Student: The nanobody covers a mostly helical patch of ORF54, formed by a stretch near the N terminus, a later helix and the loop that follows it.

The target sequence is: MPMYTLENYLSTSAEDAKTSLKDLLVSNPEQALTMANSILEATKDSEGRKTLRKTASSIARQATKTISNHGGQNARS

The starting nanobody is: QVQLQESGGGLVQAGGSLRLSCAASGSISSIDVMGWYRQAPGKQRELVAHSLKSGSTRYADSVKGRFTISRDNAKNTVYLQMNSLKPEDTAVYYCNALIFLSSGGVDNYWGQGTQVTVSS

Computed backbone of the complex, before any changes:
Amino acid sequence: MPMYTLENYLSTSAEDAKTSLKDLLVSNPEQALTMANSILEATKDSEGRKTLRKTASSIARQATKTISNHGGQNARS
Amino acid sequence: QVQLQESGGGLVQAGGSLRLSCAASGSISSIDVMGWYRQAPGKQRELVAHSLKSGSTRYADSVKGRFTISRDNAKNTVYLQMNSLKPEDTAVYYCNALIFLSSGGVDNYWGQGTQVTVSS
């Protein structure tokens, strides 16, 4: 059962977390953004989670672009 | 060890409000992340809101501006104030608590869930 929970991302390998976050990004970019930012906040003092944090940052940036393309394209100035 | 008990769910009309509570056994101040997830029938459990020990909060975009998470450390309780409810908010709401271990692992606790039904 896929688990898009903060605990799962903090407990799984960085590679499995990346795969899961990419899947979430495709199916629900708003949830992907929210979860990526939650990971970053929860791990801001962690020394051993650099790869997870890099993935979360990338997912947050990608999710932001996806949301902007769907919701904000017509408001561009 | 932490045990979580949700309450405050029920049936409410669209546009209405509910306040969910999650009471924790033990000191809530030892919990690094308290949060709410929800699961509608046939759907994946999804994040609604998190509250970190630092006081930082995060919300799913679908509830931002309508829901507010807060903590009461004296009562070992976290709340989810849900305003302007929509039928799409219908789900079982679960409280979640995480404790970060010095070993690098995470202790994870779930409540049993409370049903929220929003009628149109």
């Amino acid at each position: 059962m896929p688990m898009y929970t903060l605990e799962n991302y903090l407990s799984t390998s960085a590679e499995d977390a990346k795969t899961s976050l990419k899947d979430l990004l495709v199916s629900n970019p708003e949830q992907a953004l929210t979860m990526a930012n939650s990971i970053l906040e929860a791990t801001k003092d962690s020394e051993g989670r650099k790869t997870l944090r890099k993935t979360a940052s990338s997912i947050a940036r990608q999710a932001t672009k996806t949301i902007s393309n769907h919701g904000g394209q017509n408001a561009r100035s | 060890q932490v045990q979580l008990q949700e309450s405050g769910g029920g049936l409410v009309q669209a546009g209405g409000s509910l306040r969910l509570s999650c009471a924790a056994s033990g000191s809530i101040s030892s919990i690094d992340v308290m949060g709410w997830y929800r699961q509608a029938p046939g759907k994946q459990r999804e994040l609604v809101a998190h509250s970190l020990k630092s006081g930082s909060t995060r919300y799913a975009d679908s509830v931002k501006g309508r829901f507010t998470i807060s903590r009461d450390n004296a009562k070992n309780t976290v709340y989810l104030q849900m305003n302007s409810l929509k039928p799409e908010d219908t789900a079982v709401y679960y409280c979640n608590a995480l404790i970060f271990l010095s070993s690098g692992g995470v202790d994870n606790y779930w409540g049993q869930g409370t049903q929220v039904t929003v009628s149109s």

Numbering is sequential along each chain, with no antibody scheme. How should I read the results?

Tutor: Structures and mutation effects alike come from computed predictions, not measurements. Every mutation is in the nanobody, and each mutant is compared with the current lead, the best design up to that point.

Student: Take L101->K in CDR3, where the leucine has no consistent contact with the target. I need a binder at least as good as the starting design. Does this clear that bar?

Tutor: Yes, it is predicted to roughly match it. The lysine finds no lasting partner either, which probably explains why the added charge matters so little. The starting design remains the current lead.

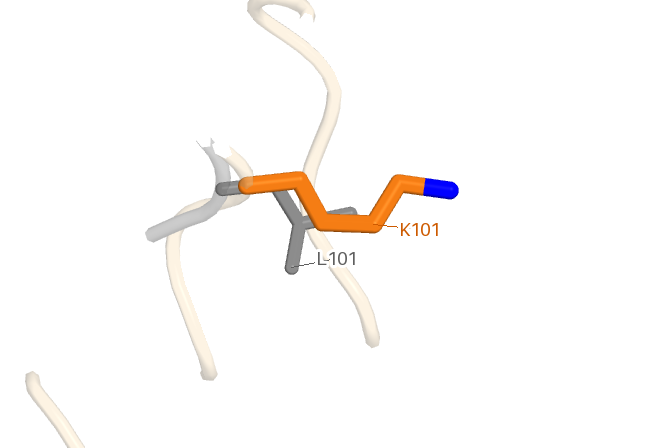
L101->K, with no target residue near enough to draw; close-ups show the old side chain in gray, the new in orange and target residues in blue. These views use one predicted model apiece and draw its polar contacts as dashes; the text follows the consensus of the predictions, so the two can differ.

Student: S56 in CDR2 grazes target E41, and L98 in CDR3 rests against target L6 and E7. Does a mutant with S56->R and L98->I retain less affinity?

Tutor: Yes, it is predicted to retain less, and it has no reliable placement on the target. Arginine may be too bulky, or isoleucine may branch too near the backbone, but the two effects can't be separated. Neither mutation is kept.

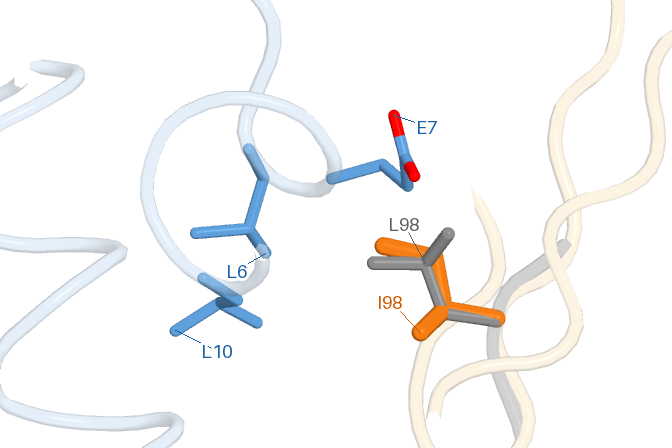
L98->I with target L6, E7 and L10.

Student: V33 in CDR1 sits against target L6. What is your verdict on V33->P?

Tutor: Unfavourable; predicted binding goes down, so valine stays. No clear binding arrangement emerges. Proline restricts the backbone and removes its amide hydrogen, which could distort the segment that meets target L6.

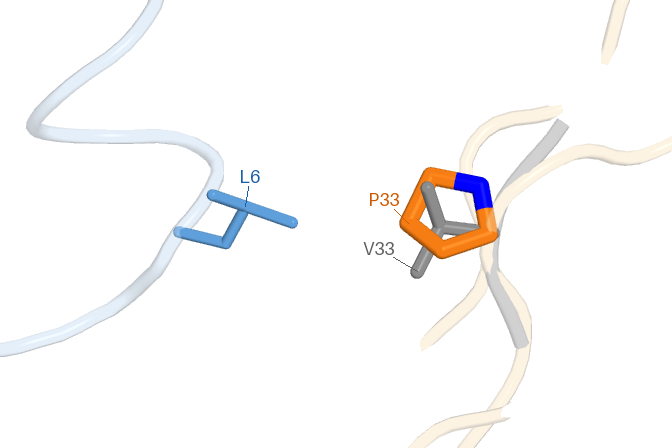
V33->P with target L6.

Student: L52 in CDR2 lies against target E41. How does L52->N affect affinity?

Tutor: Predicted affinity decreases, and the mutation is dropped. The complex is too uncertain to read contacts from. Glutamate has a nonpolar stem beneath its charge, and a hydrophobic side chain may cover that better than a polar amide.

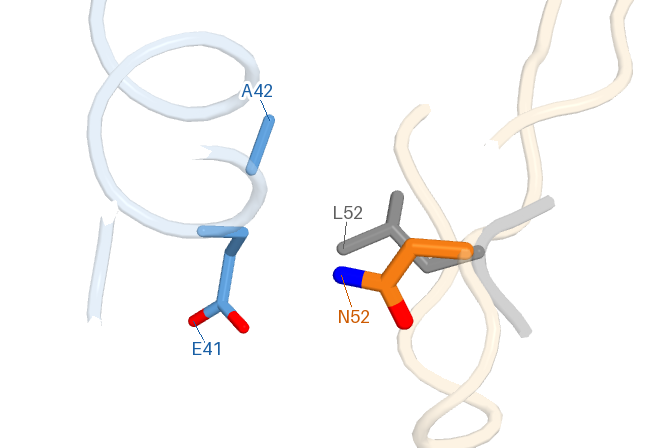
L52->N with target E41 and A42.

Student: In CDR3, F100 touches target L10 and A42, and V106 also meets that L10. Would you expect F100->N with V106->I to destabilise the complex?

Tutor: Yes, it is predicted to be less stable, with no dependable docking, so both are discarded. Asparagine may remove hydrophobic cover from target L10, or isoleucine may crowd it. Either could be responsible.

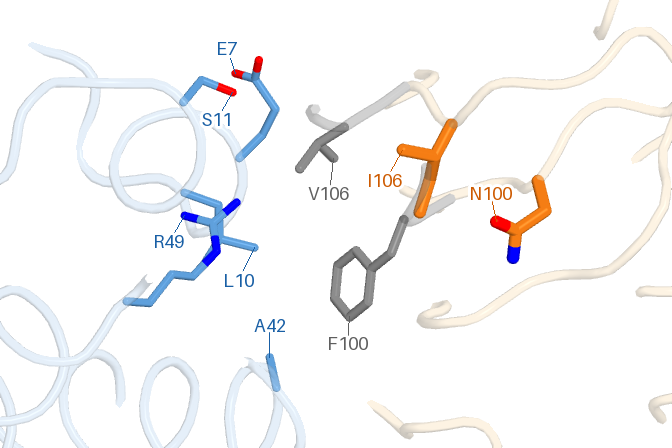
F100->N and V106->I with target E7, L10, S11, A42 and R49.

Student: N108 in CDR3 leans on target E7. Is the N108->R mutant at least as good as the current lead?

Tutor: No, it falls short in the prediction and is set aside. A salt bridge to target E7 sounds plausible, but the nanobody no longer settles convincingly on the target. Arginine may simply be too long for the space.

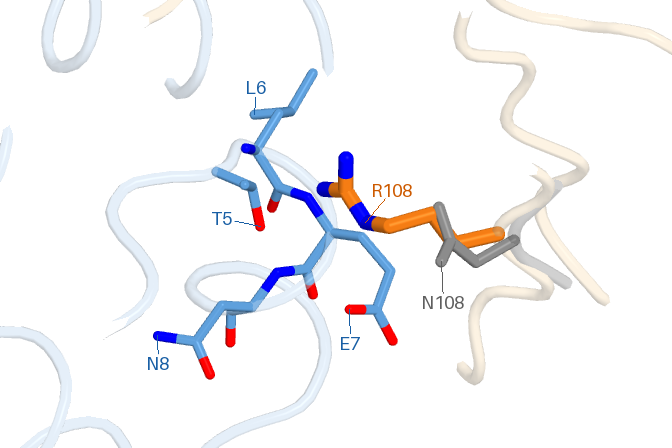
N108->R with target T5, L6, E7 and N8.

Student: H50 in CDR2 contacts target L6 and hydrogen bonds to target S38. Does H50->L leave less affinity?

Tutor: No, it is predicted to hold more, and this mutant becomes the current lead. Leucine loses the hydrogen bond and only brushes those two residues. However, nanobody L52 now reaches target A42, and nanobody S54 hydrogen bonds to target E41. The gain may come from CDR2 settling differently along the helix.

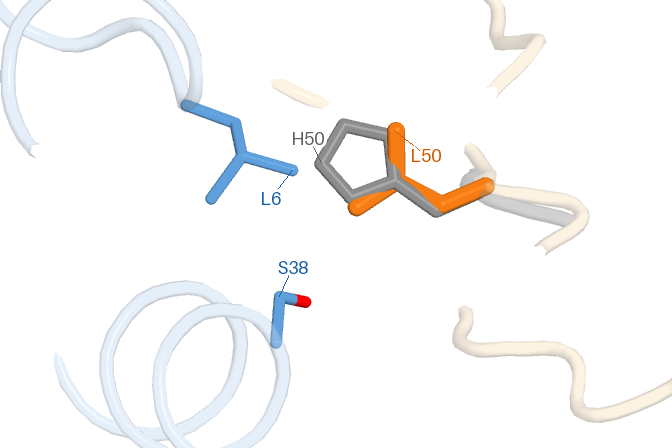
H50->L with target L6 and S38.

Student: Y59 in CDR2 makes a backbone hydrogen bond to target T34. How would you judge Y59->P?

Tutor: Unfavourably; modelled binding goes down, so tyrosine stays. Proline keeps only a glancing contact with target T34, and the hydrogen bond is gone. Its ring probably prevents the backbone from making that bond.

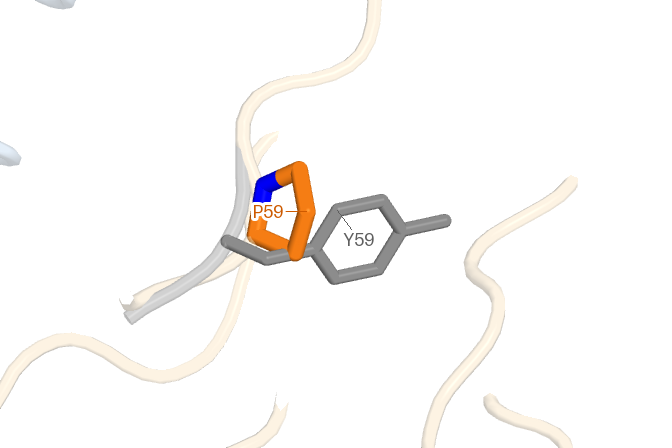
Y59->P, with no target residue near enough to draw.

Student: Evaluate L98->R, which replaces the CDR3 leucine lying against target L6 and E7.

Tutor: Predicted affinity decreases sharply, and no credible binding position remains. Burying a charge beside target L6 probably costs more than attraction to target E7 could repay. Leucine is retained.

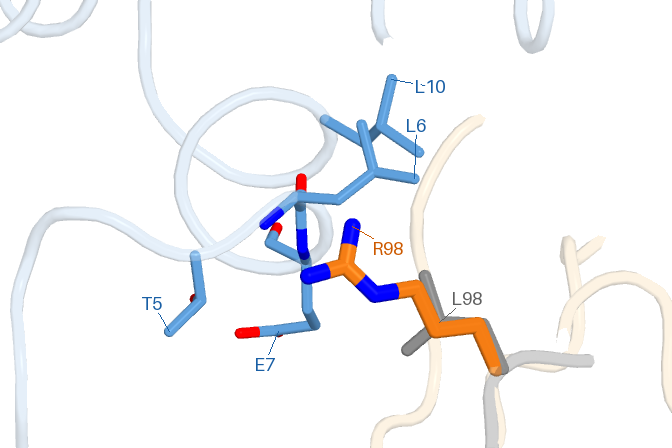
L98->R with target T5, L6, E7 and L10.

Student: Would N108->K, at the asparagine touching target E7, destabilise the complex?

Tutor: Yes, severe destabilisation is predicted, and the mutation is rejected. Its contacts can't be assigned with confidence. Lysine and arginine both fare badly here, suggesting that an opposite charge doesn't help when a long side chain fits poorly.

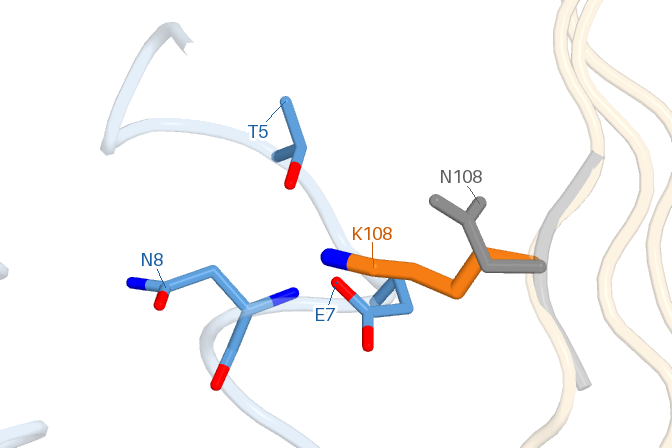
N108->K with target T5, E7 and N8.

Student: In the current lead, F100 in CDR3 rests on target L10. Does F100->L at least equal that design?

Tutor: Yes, and it is predicted to surpass it, so F100->L joins H50->L in the current lead. Leucine still meets target L10. A smaller hydrophobic group may fit more comfortably, though the contacts alone don't explain the gain.

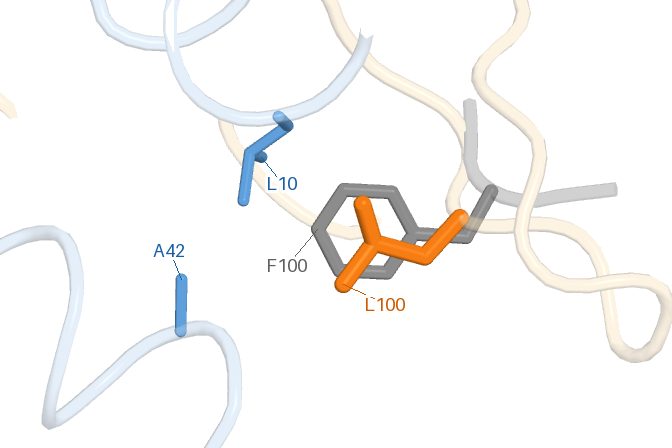
F100->L with target L10 and A42.

Student: Nanobody L50 only skims target L6 and S38. Does the L50->M mutant retain less affinity?

Tutor: Yes, its computed affinity is lower, so the current lead stands. Methionine makes fuller contact with target S38 but no longer touches target L6. Its longer, more flexible chain may interfere with how CDR2 sits.

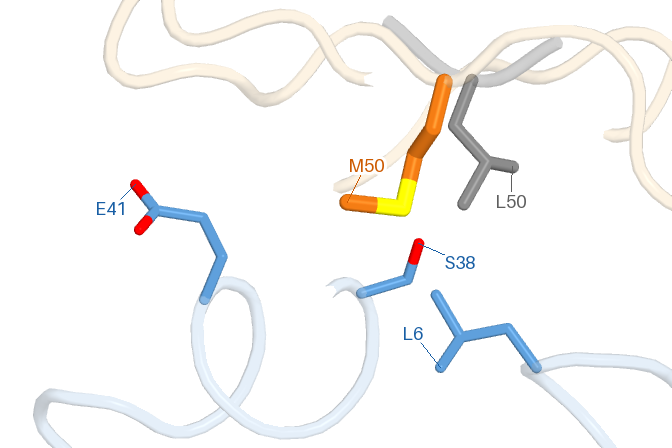
L50->M with target L6, S38 and E41.

Student: In CDR2, L52 covers target E41 and A42, while R58 lies along target N37 and S38. What verdict would you give L52->V with R58->N?

Tutor: Unfavourable; predicted binding falls, and neither is kept. The nanobody docks differently, with its V52 grazing target I67 and S68 and its N58 hydrogen bonding to target E30. Shortening both side chains may loosen the original hold on the helix, though neither can be blamed alone.

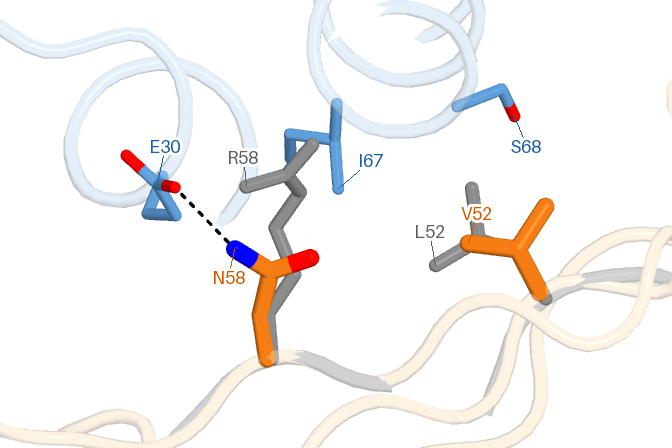
L52->V and R58->N with target E30, I67 and S68.

Student: V106 in CDR3 nestles against target L10. What does V106->F do to affinity?

Tutor: Expected affinity decreases greatly, with no well-defined complex, so valine stays. Both residues are hydrophobic, which suggests that the aromatic ring is too large for this spot.

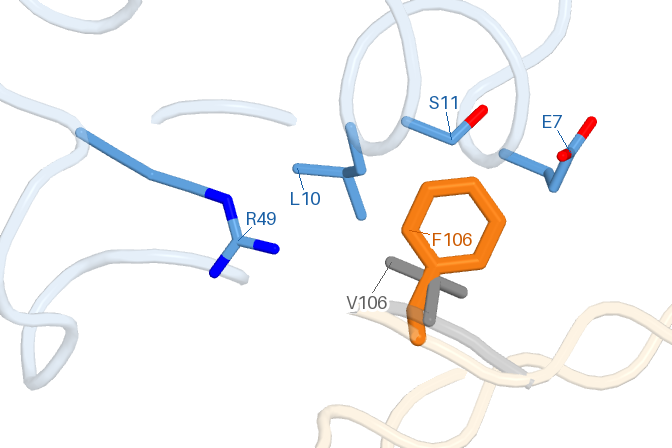
V106->F with target E7, L10, S11 and R49.

Student: Would R58->L, replacing the nanobody arginine against target N37 and S38, destabilise the complex?

Tutor: Yes, the modelled complex is less stable, and the mutation is dropped. The nanobody shifts to another orientation, with the leucine against target E30. Leucine may be a poor match for the polar pair that arginine covers.

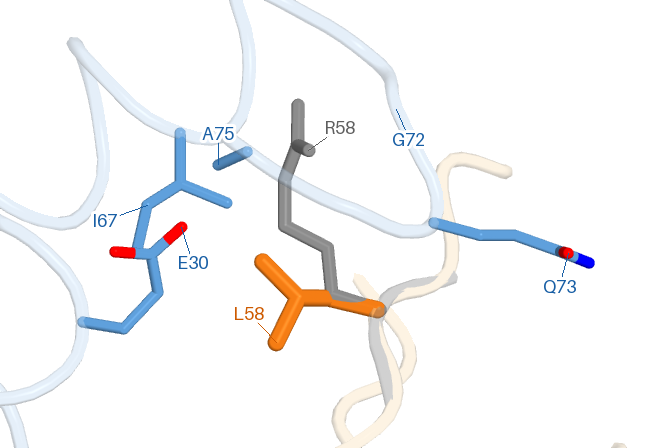
R58->L with target E30, I67, G72, Q73 and A75.

Student: Nanobody L50 lightly touches target L6 and S38, and nanobody N108 contacts target E7. Does L50->H with N108->S meet the bar set by the current lead?

Tutor: Yes, and it exceeds it in the prediction. The restored histidine contacts both its partners and regains its hydrogen bond to target S38, while serine touches and hydrogen bonds to target E7. Nanobody W110 also bonds to that E7, and nanobody V106 reaches target S11.

Since leucine beats histidine in the earlier comparison, it is tempting to credit serine, whose small size may let CDR3 draw closer. But no mutant isolates it, so the gain belongs to the pair. The current lead now differs from the start by F100->L and N108->S.

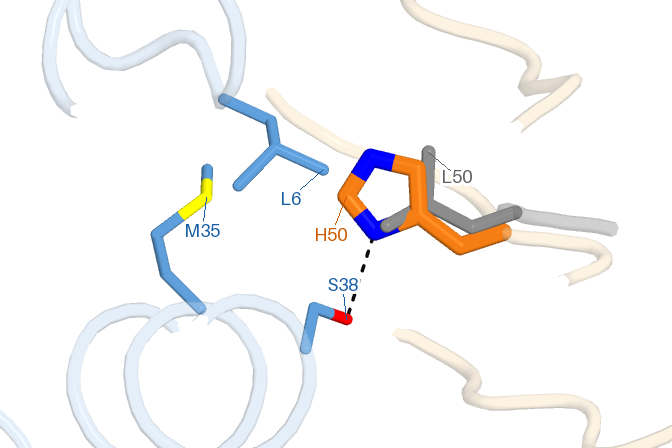
L50->H with target L6, M35 and S38.

Student: S56 in CDR2 now touches target E41 and hydrogen bonds to it. Is less affinity retained with S56->T?

Tutor: Yes, less is predicted, so serine stays. Threonine hardly reaches target E41 and loses the hydrogen bond. Its extra methyl group may turn the hydroxyl away from the carboxylate.

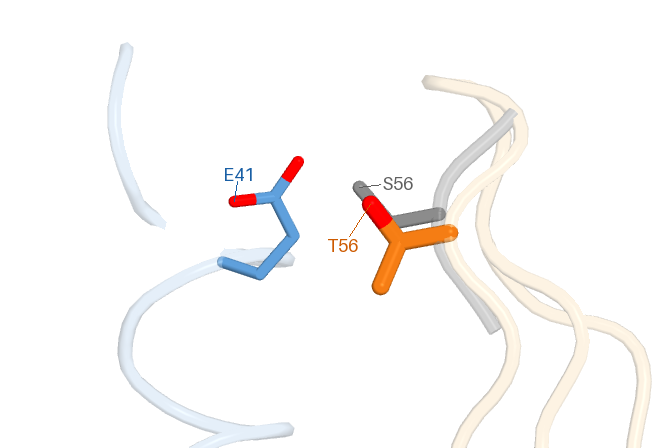
S56->T with target E41.

Student: Nanobody L52 meets target E41 and A42, and nanobody R58 now rests on target N37. What is your verdict on L52->I with R58->H?

Tutor: Favourable; predicted binding goes up, and both enter the current lead. Each new side chain keeps those contacts and adds target S38. Together they seem to fit the helix more closely, though their separate contributions are unknown.

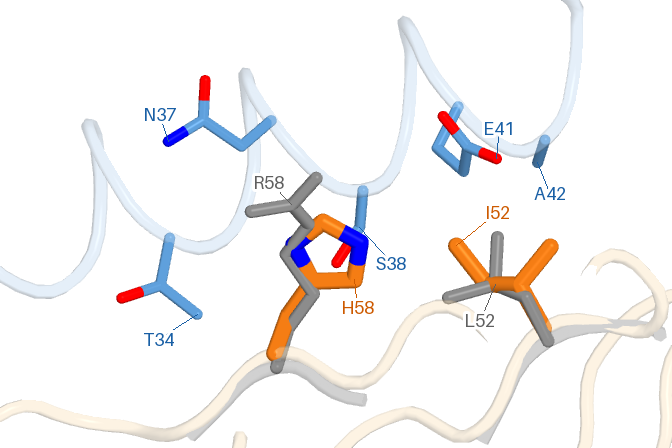
L52->I and R58->H with target T34, N37, S38, E41 and A42.

Student: S54 in CDR2 hydrogen bonds to target E41. Evaluate the effect of S54->G.

Tutor: There is no discernible effect on predicted affinity, and the current lead is unchanged. Glycine makes no persistent target contact. The lost hydrogen bond may be worth little because water can take its place.

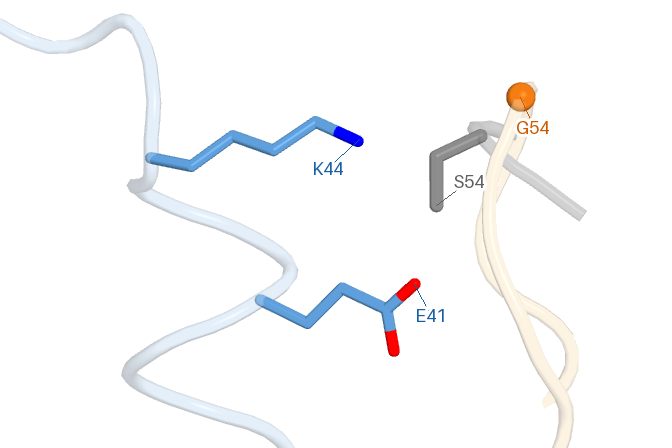
S54->G with target E41 and K44.

Student: Which design comes out best overall?

Tutor: The one carrying L52->I, R58->H, F100->L and N108->S. It is predicted to bind far better than the start, and its interface is modelled with confidence.

Its sequence is: QVQLQESGGGLVQAGGSLRLSCAASGSISSIDVMGWYRQAPGKQRELVAHSIKSGSTHYADSVKGRFTISRDNAKNTVYLQMNSLKPEDTAVYYCNALILLSSGGVDSYWGQGTQVTVSS

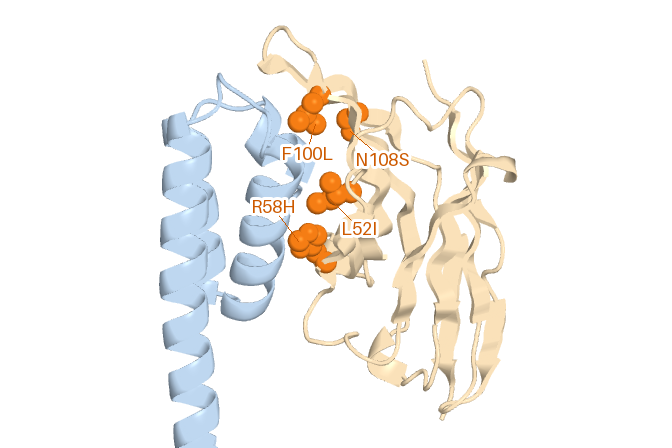
The whole final complex, with the target in pale blue, the nanobody in pale orange and side chains that differ from the start as orange spheres.

Student: So what does this target want from a binder?

Tutor: Around target L6 and L10, the predictions favour modestly sized hydrophobic side chains: nanobody V33 and L98 on the former, L100 and V106 on the latter. Beside target E7, the best design uses a small hydrogen bond donor, S108, supported by its W110.

Along target N37 to A42, they favour hydrophobic I52 paired with H58 in CDR2, and a small serine at nanobody position 56. Position 50 takes histidine or leucine, both of which appear in improved designs, while positions 54 and 101 tolerate the substitutions tried. The nanobody's Y59 backbone holds target T34. Its framework residues Y37, Q44, L47 and D61 also make contact, though their importance is untested.

The predictions argue against proline at nanobody positions 33 and 59, asparagine at 52 and leucine at 58, as well as methionine at 50 and threonine at 56. The largest predicted losses come from an aromatic ring at 106 and from long, positively charged side chains at 98 or 108, even with the target's acidic E7 next door.